# Changes to a nanobody against an ABM domain-containing protein

The target is an ABM domain-containing protein from Leifsonia shinshuensis.

Target sequence: MSVIVVMKVPVDVDVFMRTLTERADEYERMQALAQAAGGRSHRYATGDGSGFLIDEWTSVDAFKGFFRRDDVVAFMASVGVDTDAERLILIGDAIDSPDRYDLNPAPATARLATTAAPGGASTAP

Starting nanobody, numbered sequentially rather than by an antibody scheme: QVQLQESGGGLVQPGGSLRLSCAASGSDVSKSWFGWYRQPPGKQREWVATITKKDRKLYADSVKGRFAISRDNAKNTVYLQMNDLKPEDTAVYYCNAWGKRTLSWGQGTQVTVSS

Predicted structure:
């Protein structure tokens, strides 16, 4: 059973946004490494000086193992993430539901899930 | 604009050592992330080592145990100590600083490991 992970980290948003265009090939290589390590889906969001990733992974261990790699941590630092800061990580088992869908036509701004009530966040890496 | 100057490259025999320097101007080395990269002949540029603002040091698997990154805040300089050099370490070496900017690469410094 896969897991959904939301990770929030402080980030220099201007650096991060610029690197998405200027260093796209490095992001593509990172995508390939993540998929090989058990990543199933991945997207970013930003807000209030933070970066978010919203991922699906084959397991918690696969997620933790990937984000402990020196090359991954170095890449995160190089794109403006404060890798020395404490991270917020929320993890839940992926479930199906009758109202699940992915047909958002071109969301101009990705909406972050509001974490008004933490629903059992359980793991820090 | 941040200015970075690499130096310390040269020709060395296998098993030898070199220390590369990256002198920074227009940037405070104590408040920036620094990375060393290299471009082997005919290959893409690859990451070698990083030092974070809090002195966490990260290395590519191919150089762990042989290379050491450090900084000297008084000289505003970052170093890459390269020991037990191998022919596959032959490359142009670049440093890069990540703060508010920059993705500009300098000319680099050539390291050649050959008998």
């Amino acid at each position: 059973m896969s897991v959904i992970v939301v990770m929030k980290v402080p980030v220099d948003v201007d650096v991060f946004m610029r690197t998405l265009t200027e260093r796209a090939d490095e992001y593509e290589r990172m995508q390939a490494l993540a998929q090989a390590a058990g990543g199933r889906s991945h997207r970013y969001a930003t807000g209030d000086g933070s970066g978010f990733l919203i991922d699906e992974w084959t397991s918690v261990d696969a997620f933790k193992g990937f984000f402990r790699r020196d090359d991954v941590v170095a890449f995160m630092a190089s794109v403006g993430v404060d890798t020395d800061a404490e991270r917020l990580i929320l993890i839940g088992d992926a479930i199906d539901s009758p109202d699940r869908y992915d047909l958002n036509p071109a969301p101009a701004t990705a909406r972050l899930a509001t974490t008004a009530a933490p629903g059992g966040a359980s793991t820090a890496p | 604009q941040v200015q970075l100057q690499e130096s310390g490259g040269g020709l060395v025999q296998p098993g030898g050592s070199l220390r590369l320097s990256c002198a920074a101007s227009g940037s405070d080395v104590s408040k920036s992330w620094f990375g060393w990269y290299r471009q082997p002949p005919g290959k893409q540029r690859e990451w070698v080592a990083t030092i974070t603002k809090k002195d966490r040091k990260l290395y590519a698997d191919s150089v762990k145990g042989r290379f050491a990154i450090s900084r000297d805040n008084a000289k505003n300089t970052v170093y890459l100590q390269m020991n037990d050099l191998k022919p596959e370490d032959t490359a142009v070496y670049y440093c890069n600083a990540w703060g508010k900017r920059t993705l500009s690469w300098g000319q680099g410094t050539q390291v050649t490991v050959s008998s």

Every structure and every shift in binding described here is computed, not measured.

## R56->Y + Y59->F

In the binder's CDR2, R56 grazes target V73, T83 and D84, and Y59 grazes target D70. Given these changes, the model expects diminished binding. The mutant cannot be placed reliably, so contacts do not reveal which change is responsible. The starting sequence remains the working design.

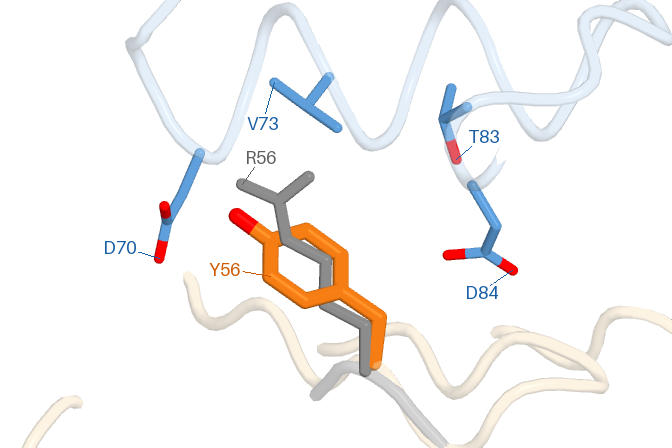
R56->Y laid onto the earlier pose near target V73, T83 and D84, with the old side chain gray, the new one orange and target residues blue. These views use one predicted model apiece and draw its polar contacts as dashes; the text follows the consensus of the predictions, so the two can differ.

## W98->Y + K100->N

In CDR3, W98 rests against target S78, while K100 brushes target D12 and V15. With both changes in place, the binder is predicted to underperform the working design. No dependable pose emerges to explain the loss, and the pair is dropped.

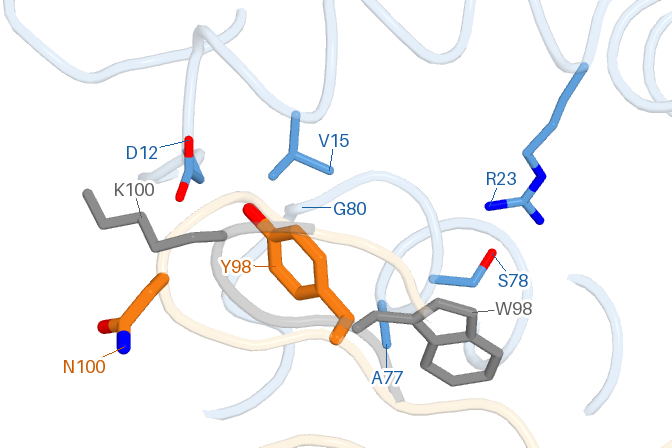
W98->Y + K100->N laid onto the earlier pose near target D12, V15 and S78.

## K53->M + K54->R

Both CDR2 lysines meet target D84: K53 only lightly, K54 through packing and a backbone hydrogen bond. If the pair is replaced, the computed verdict is impairment. The new contacts are uncertain, and both lysines stay. Losing a positive charge beside an acidic target loop may contribute, as may arginine's different shape.

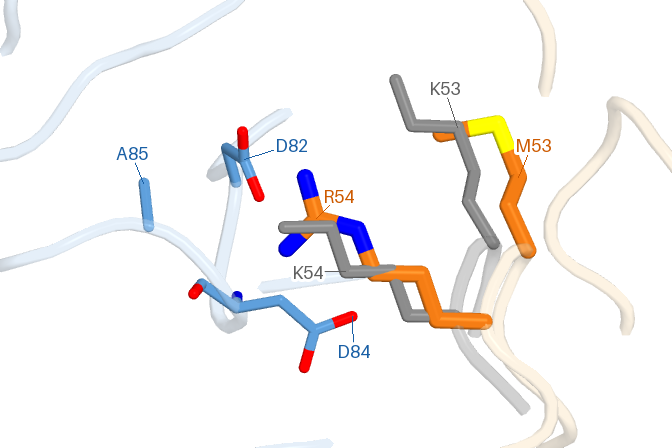
K53->M + K54->R beside target D82, D84 and A85.

## W98->N

The CDR3 tryptophan lying against target S78 now changes alone. Given asparagine here, the model expects improved binding. N98 forms a hydrogen bond to the backbone of target A77, suggesting that a compact polar group suits this helix end better than a large ring. The mutant becomes the working design.

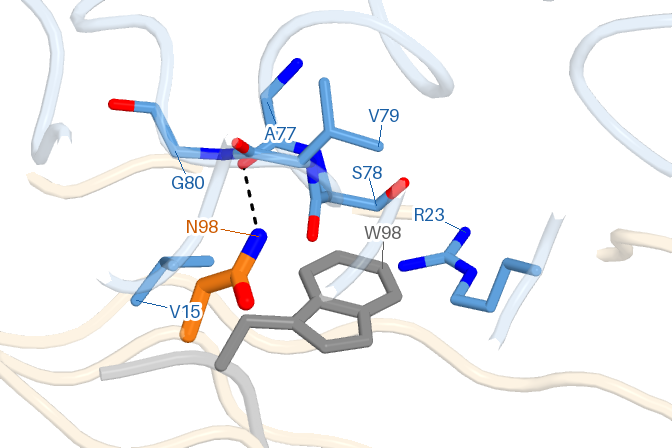
W98->N beside target A77, S78 and V79.

## W33->K

W33 in CDR1 leans on target A77. With lysine in its place, the binder is predicted to fall far short of the working design. The mutant has no trustworthy pose and is discarded. A plausible cause is the cost of stripping water from a charged group next to alanine's nonpolar methyl.

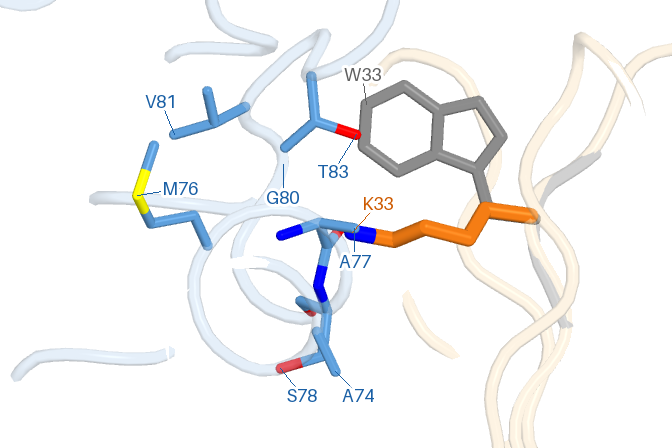
W33->K laid onto the earlier pose near target A74, A77 and S78.

## T52->E

T52 in CDR2 forms a hydrogen bond with target D84. If glutamate is introduced, the predicted verdict is severe impairment. The binder's placement is unresolved, but exchanging a hydroxyl donor for a longer, negative side chain would probably break the bond and repel the aspartate. T52 stays.

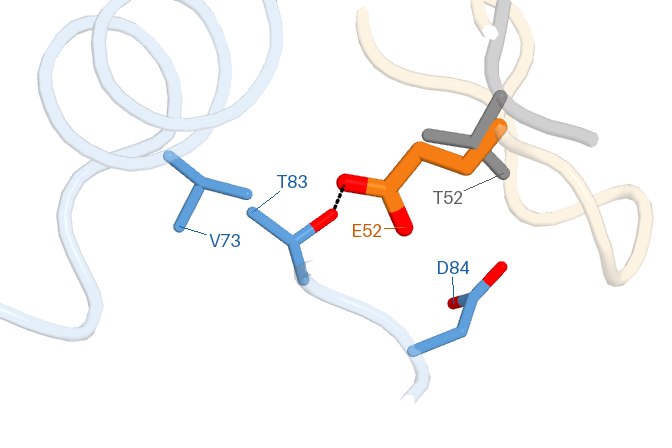
T52->E beside target V73, T83 and D84.

## R56->Y + L58->A + N98->R

Binder R56 skims target V73, T83 and D84; L58, also in CDR2, sits against target D70, V73 and A74; and N98 bonds to the backbone of target A77. Given all three changes, the model expects greatly diminished binding. It offers no reliable complex, and the set is dropped. Lost leucine packing and crowding at position 98 are both possible causes.

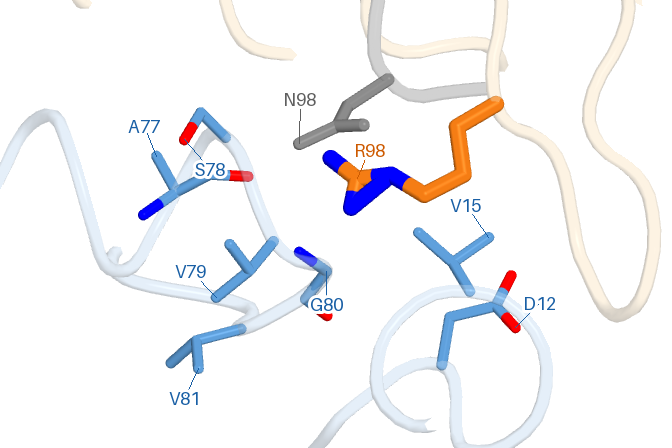
N98->R beside target A77, S78 and V79.

## K54->S + L58->I + K100->L

Binder K54 bonds through its backbone to target D84, L58 covers target D70, V73 and A74, and K100 just reaches target D12. With these changes in place, the modelled binder trails the working design badly. Without a credible pose, the loss cannot be traced to one change, and none is retained.

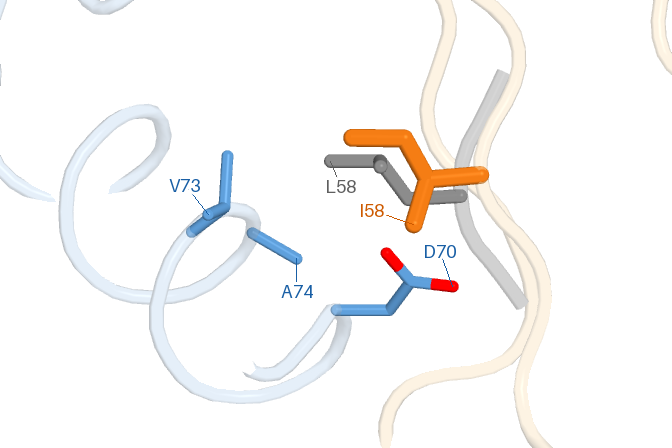
L58->I beside target D70, V73 and A74.

## T50->I + L58->F + N98->Y

In CDR2, T50 grazes target A74, part of the helical patch under L58; in CDR3, N98 bonds to the backbone of target A77. If all three are replaced, the computed verdict is a large impairment. No pose is well supported, and the mutant is set aside. Each new side chain is larger, so crowding is a reasonable guess.

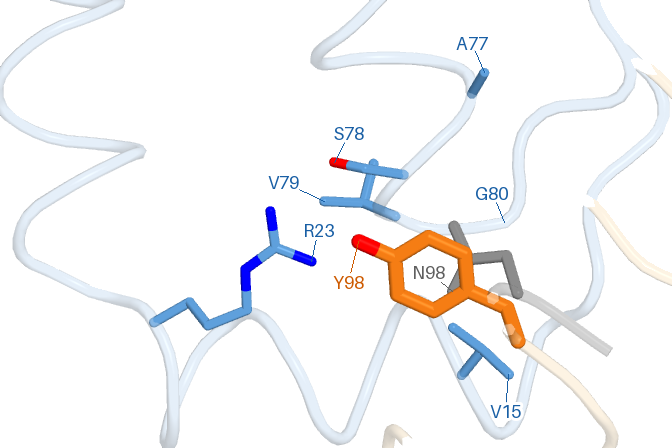
N98->Y beside target V15, A77 and S78.

## W33->V + T102->Q + L103->H

Binder W33 rests on target A77. In CDR3, T102 lightly meets target V15 and R18, and L103 skims target R18, E22, R23 and S78. Given the three changes, the model expects improved binding, and all carry forward.

V33 still lies against target A77, Q102 has no lasting contact, and H103 only brushes target R18. Framework Q44 loses its hydrogen bond to target R29. Valine seems sufficient to cover the alanine, but these contacts do not explain the gain.

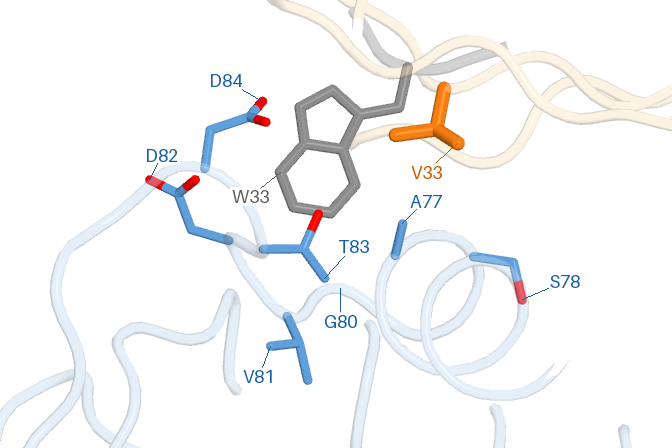
W33->V beside target A77, S78 and D82.

## R56->K

Binder R56 now lies near the like charge of target R87. With lysine in place, the binder is predicted to roughly match the working design, so arginine stays.

K56 makes a salt bridge with target D84 and bonds to the backbone of target T83. Binder V33, N98 and G99 gain contacts with target S78, R23 and R18, respectively. However, T52 loses its bond to target D84, which may offset these gains.

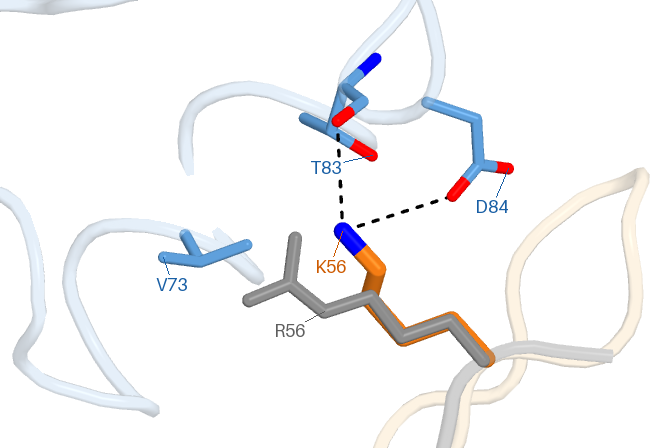
R56->K beside target V73, T83 and D84.

## T52->V + R56->I + N98->D

Binder T52 bonds to target D84, R56 is near target R87, and N98 now rests against target S78. If these changes are introduced, the predicted verdict is severe impairment. The mutant lacks a dependable pose and is dropped. Valine has threonine's shape without its hydroxyl, which may matter, although the other changes could contribute.

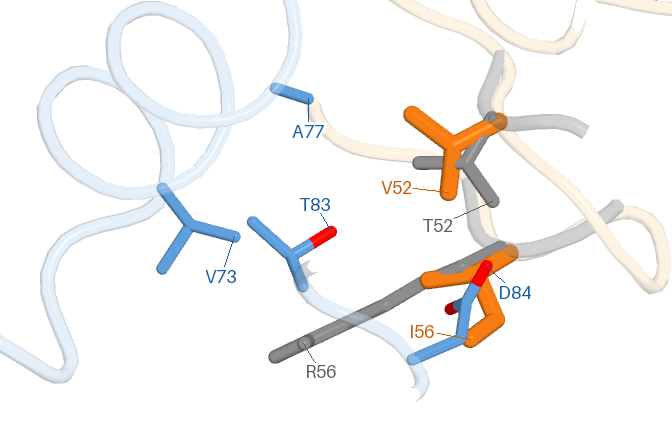
T52->V + R56->I laid onto the earlier pose near target V73, T83 and D84.

## K100->N + R101->G

In CDR3, K100 lies against target D12, while R101 has no consistent partner. Given this pair, the model expects improved binding, and both changes are kept.

The pose shifts, and the backbones of N100 and G101 bond to target R18 and R23, respectively. Binder H103 engages target E26, and R56 bonds to the backbone of target T83. Removing two positive charges may let the loop approach the target's arginines, helped by glycine's flexibility.

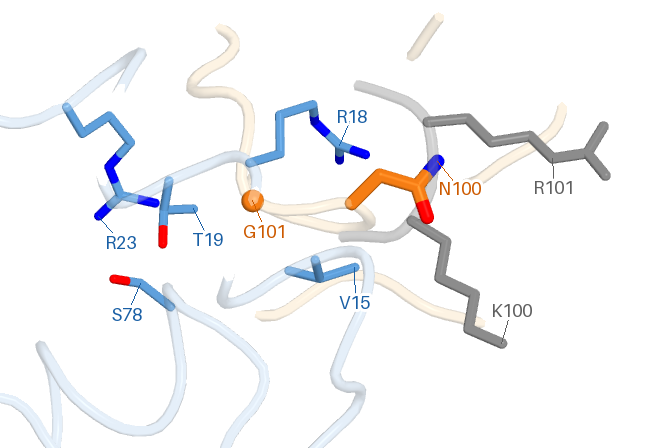
K100->N + R101->G near target R18 and R23, with the old binder laid onto the new pose.

## V33->Y

V33 in CDR1 covers target A77. With tyrosine in place, the modelled binder about equals the working design, and valine stays.

In a shifted pose, Y33 keeps that packing and adds hydrogen bonds to target D82, T83 and D84, a loop where binder K53 and K54 also gain bonds. Binder T50, R56 and N98 lose contacts, so the mutant seems to trade one set of interactions for another.

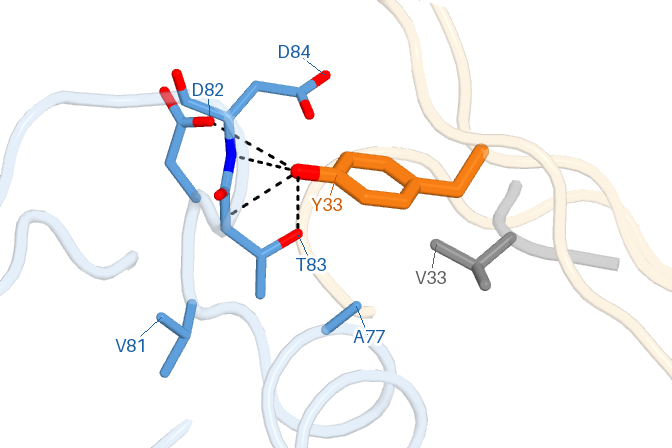
V33->Y beside target A77, D82, T83 and D84.

## T52->S + N98->G + H103->Y

Here binder T52 only grazes target A77, T83 and D84, N98 rests on target S78, and H103 packs and bonds with target R23 and E26. If all three change, the computed verdict is impairment, and none is kept.

The pose shifts: S52 bonds to target D84, G98 loses steady contact, and Y103 spreads over target V15, R18, T19 and R23. Binder K53 and K54 gain bonds, but Y59, N100 and G101 lose backbone hydrogen bonds, perhaps the greater cost.

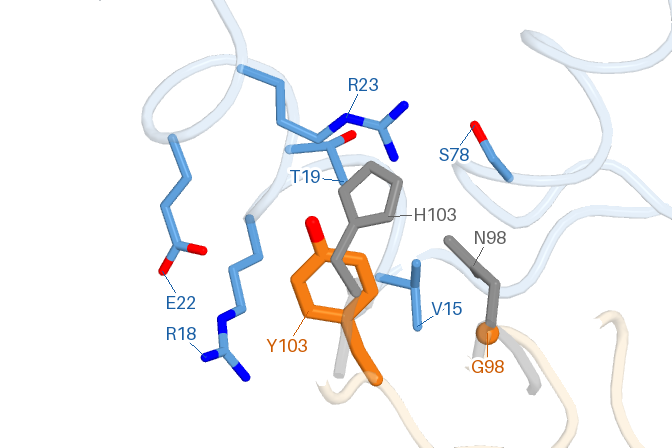
N98->G + H103->Y near target V15, R23 and S78, with the old binder laid onto the new pose.

## N98->Y

Binder N98 sits against target S78. Given tyrosine as the sole change, the model expects greatly diminished binding, so asparagine stays. Y98 contacts target V15, S78 and V79, but the pose moves. Binder R56 and N100 lose hydrogen bonds, and G101 switches from target R23 to R18. The ring probably displaces CDR3 from a more favorable seat.

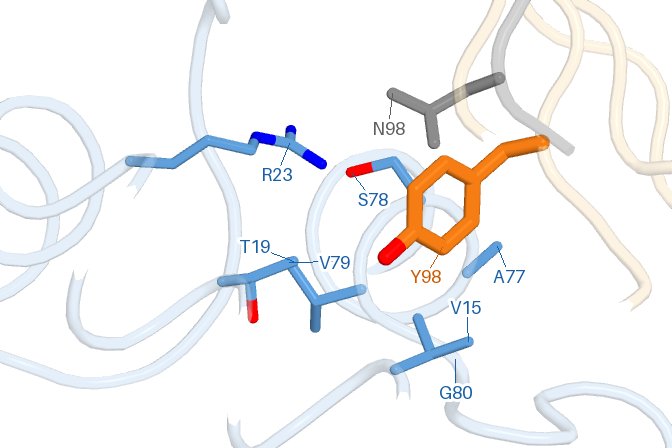
N98->Y beside target V15, S78 and V79.

## D28->T

D28 in CDR1 makes no stable contact with the target. With threonine in place, the binder is predicted to outbind the working design, and the change is adopted.

T28 has no steady partner either, yet the pose shifts. Binder Q44 and K54 regain bonds to target R29 and D84, respectively, and N98 meets target V15, while binder T50, R56 and Y59 lose contacts. The effect is presumably indirect, through charge or loop shape; the contacts leave this open.

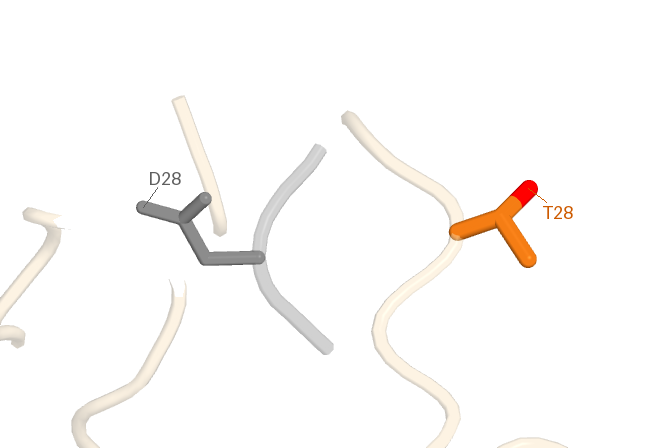
D28->T with the old binder laid onto the new pose and no target residue close enough to draw.

## R56->F

Binder R56 makes only glancing contact with target V73, T83 and D84. If phenylalanine is introduced, the predicted verdict is severe impairment, and arginine stays. The binder adopts a different pose, with F56 against target R29 and A32. Since lysine is tolerated, a flexible positive side chain may help orient CDR2 toward the acidic target loop.

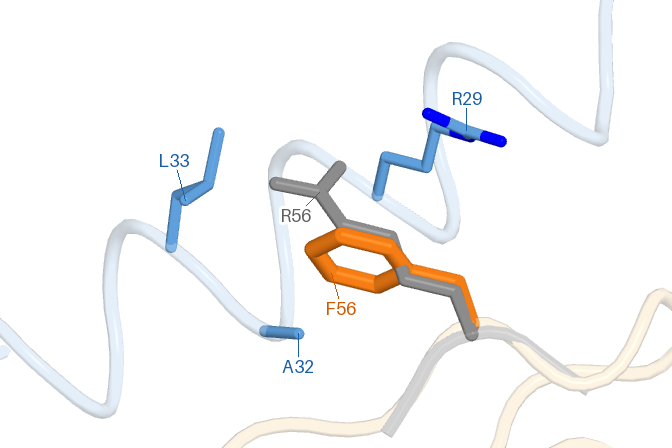
R56->F near target R29, A32 and L33, with the old binder laid onto the new pose.

## T52->H

In the working design, T52 again bonds to target D84. Given histidine, the model expects much weaker binding, and the change is rejected. No reliable pose is found. Histidine can form hydrogen bonds, but its ring may be too large for the space threonine occupies.

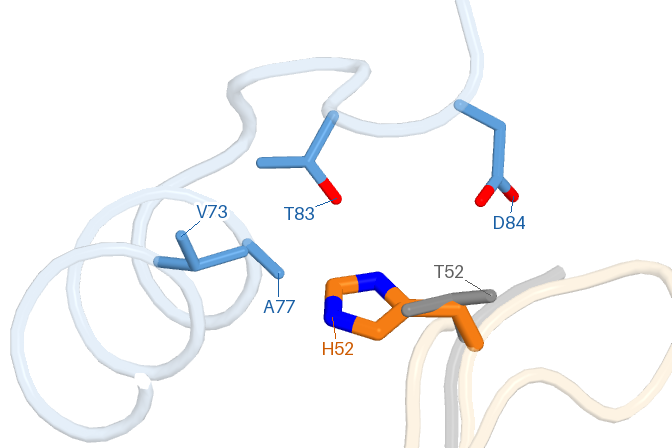
T52->H laid onto the earlier pose near target A77, T83 and D84.

## The final design and what the target favors

The best design carries D28->T + W33->V + W98->N + K100->N + R101->G + T102->Q + L103->H. It is predicted to bind far better than the starting nanobody, and its interface is modelled with confidence.

Final sequence: QVQLQESGGGLVQPGGSLRLSCAASGSTVSKSVFGWYRQPPGKQREWVATITKKDRKLYADSVKGRFAISRDNAKNTVYLQMNDLKPEDTAVYYCNANGNGQHSWGQGTQVTVSS

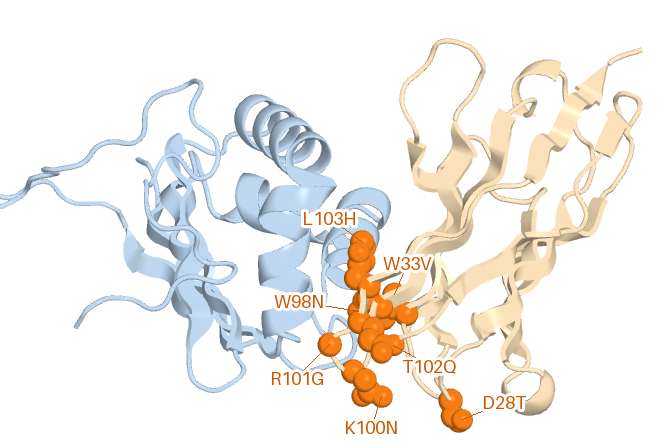
The whole final complex, with the target pale blue, the binder pale orange and side chains that differ from the start as orange spheres.

Along the target helix spanning D70 to A77, the predictions favor uncharged packing from binder V33, W47 and L58. Position 33 also accommodates aromatic rings, but not lysine. Binder K64 forms a salt bridge with target D70, and Q44 bonds to target R29. The framework positions are untested, however, and L58 changes only alongside other residues.

At target D84, the predictions favor a small hydrogen-bond donor, binder T52, supported by the backbone of K54 and a positive side chain at position 56.

In CDR3, they favor compact, polar N98, which touches target V15 and bonds to the backbone of target A77 and S78. They also favor neutral N100 and G101 as a pair, with the glycine backbone bonding to target D12 in the final pose. Binder H103 lies against target V15, T19 and R23, bonding to the arginine, which framework W105 also contacts.

The clearest changes to avoid are lysine at binder position 33, glutamate or histidine at 52, phenylalanine at 56 and tyrosine at 98: each alone causes a large loss of predicted binding.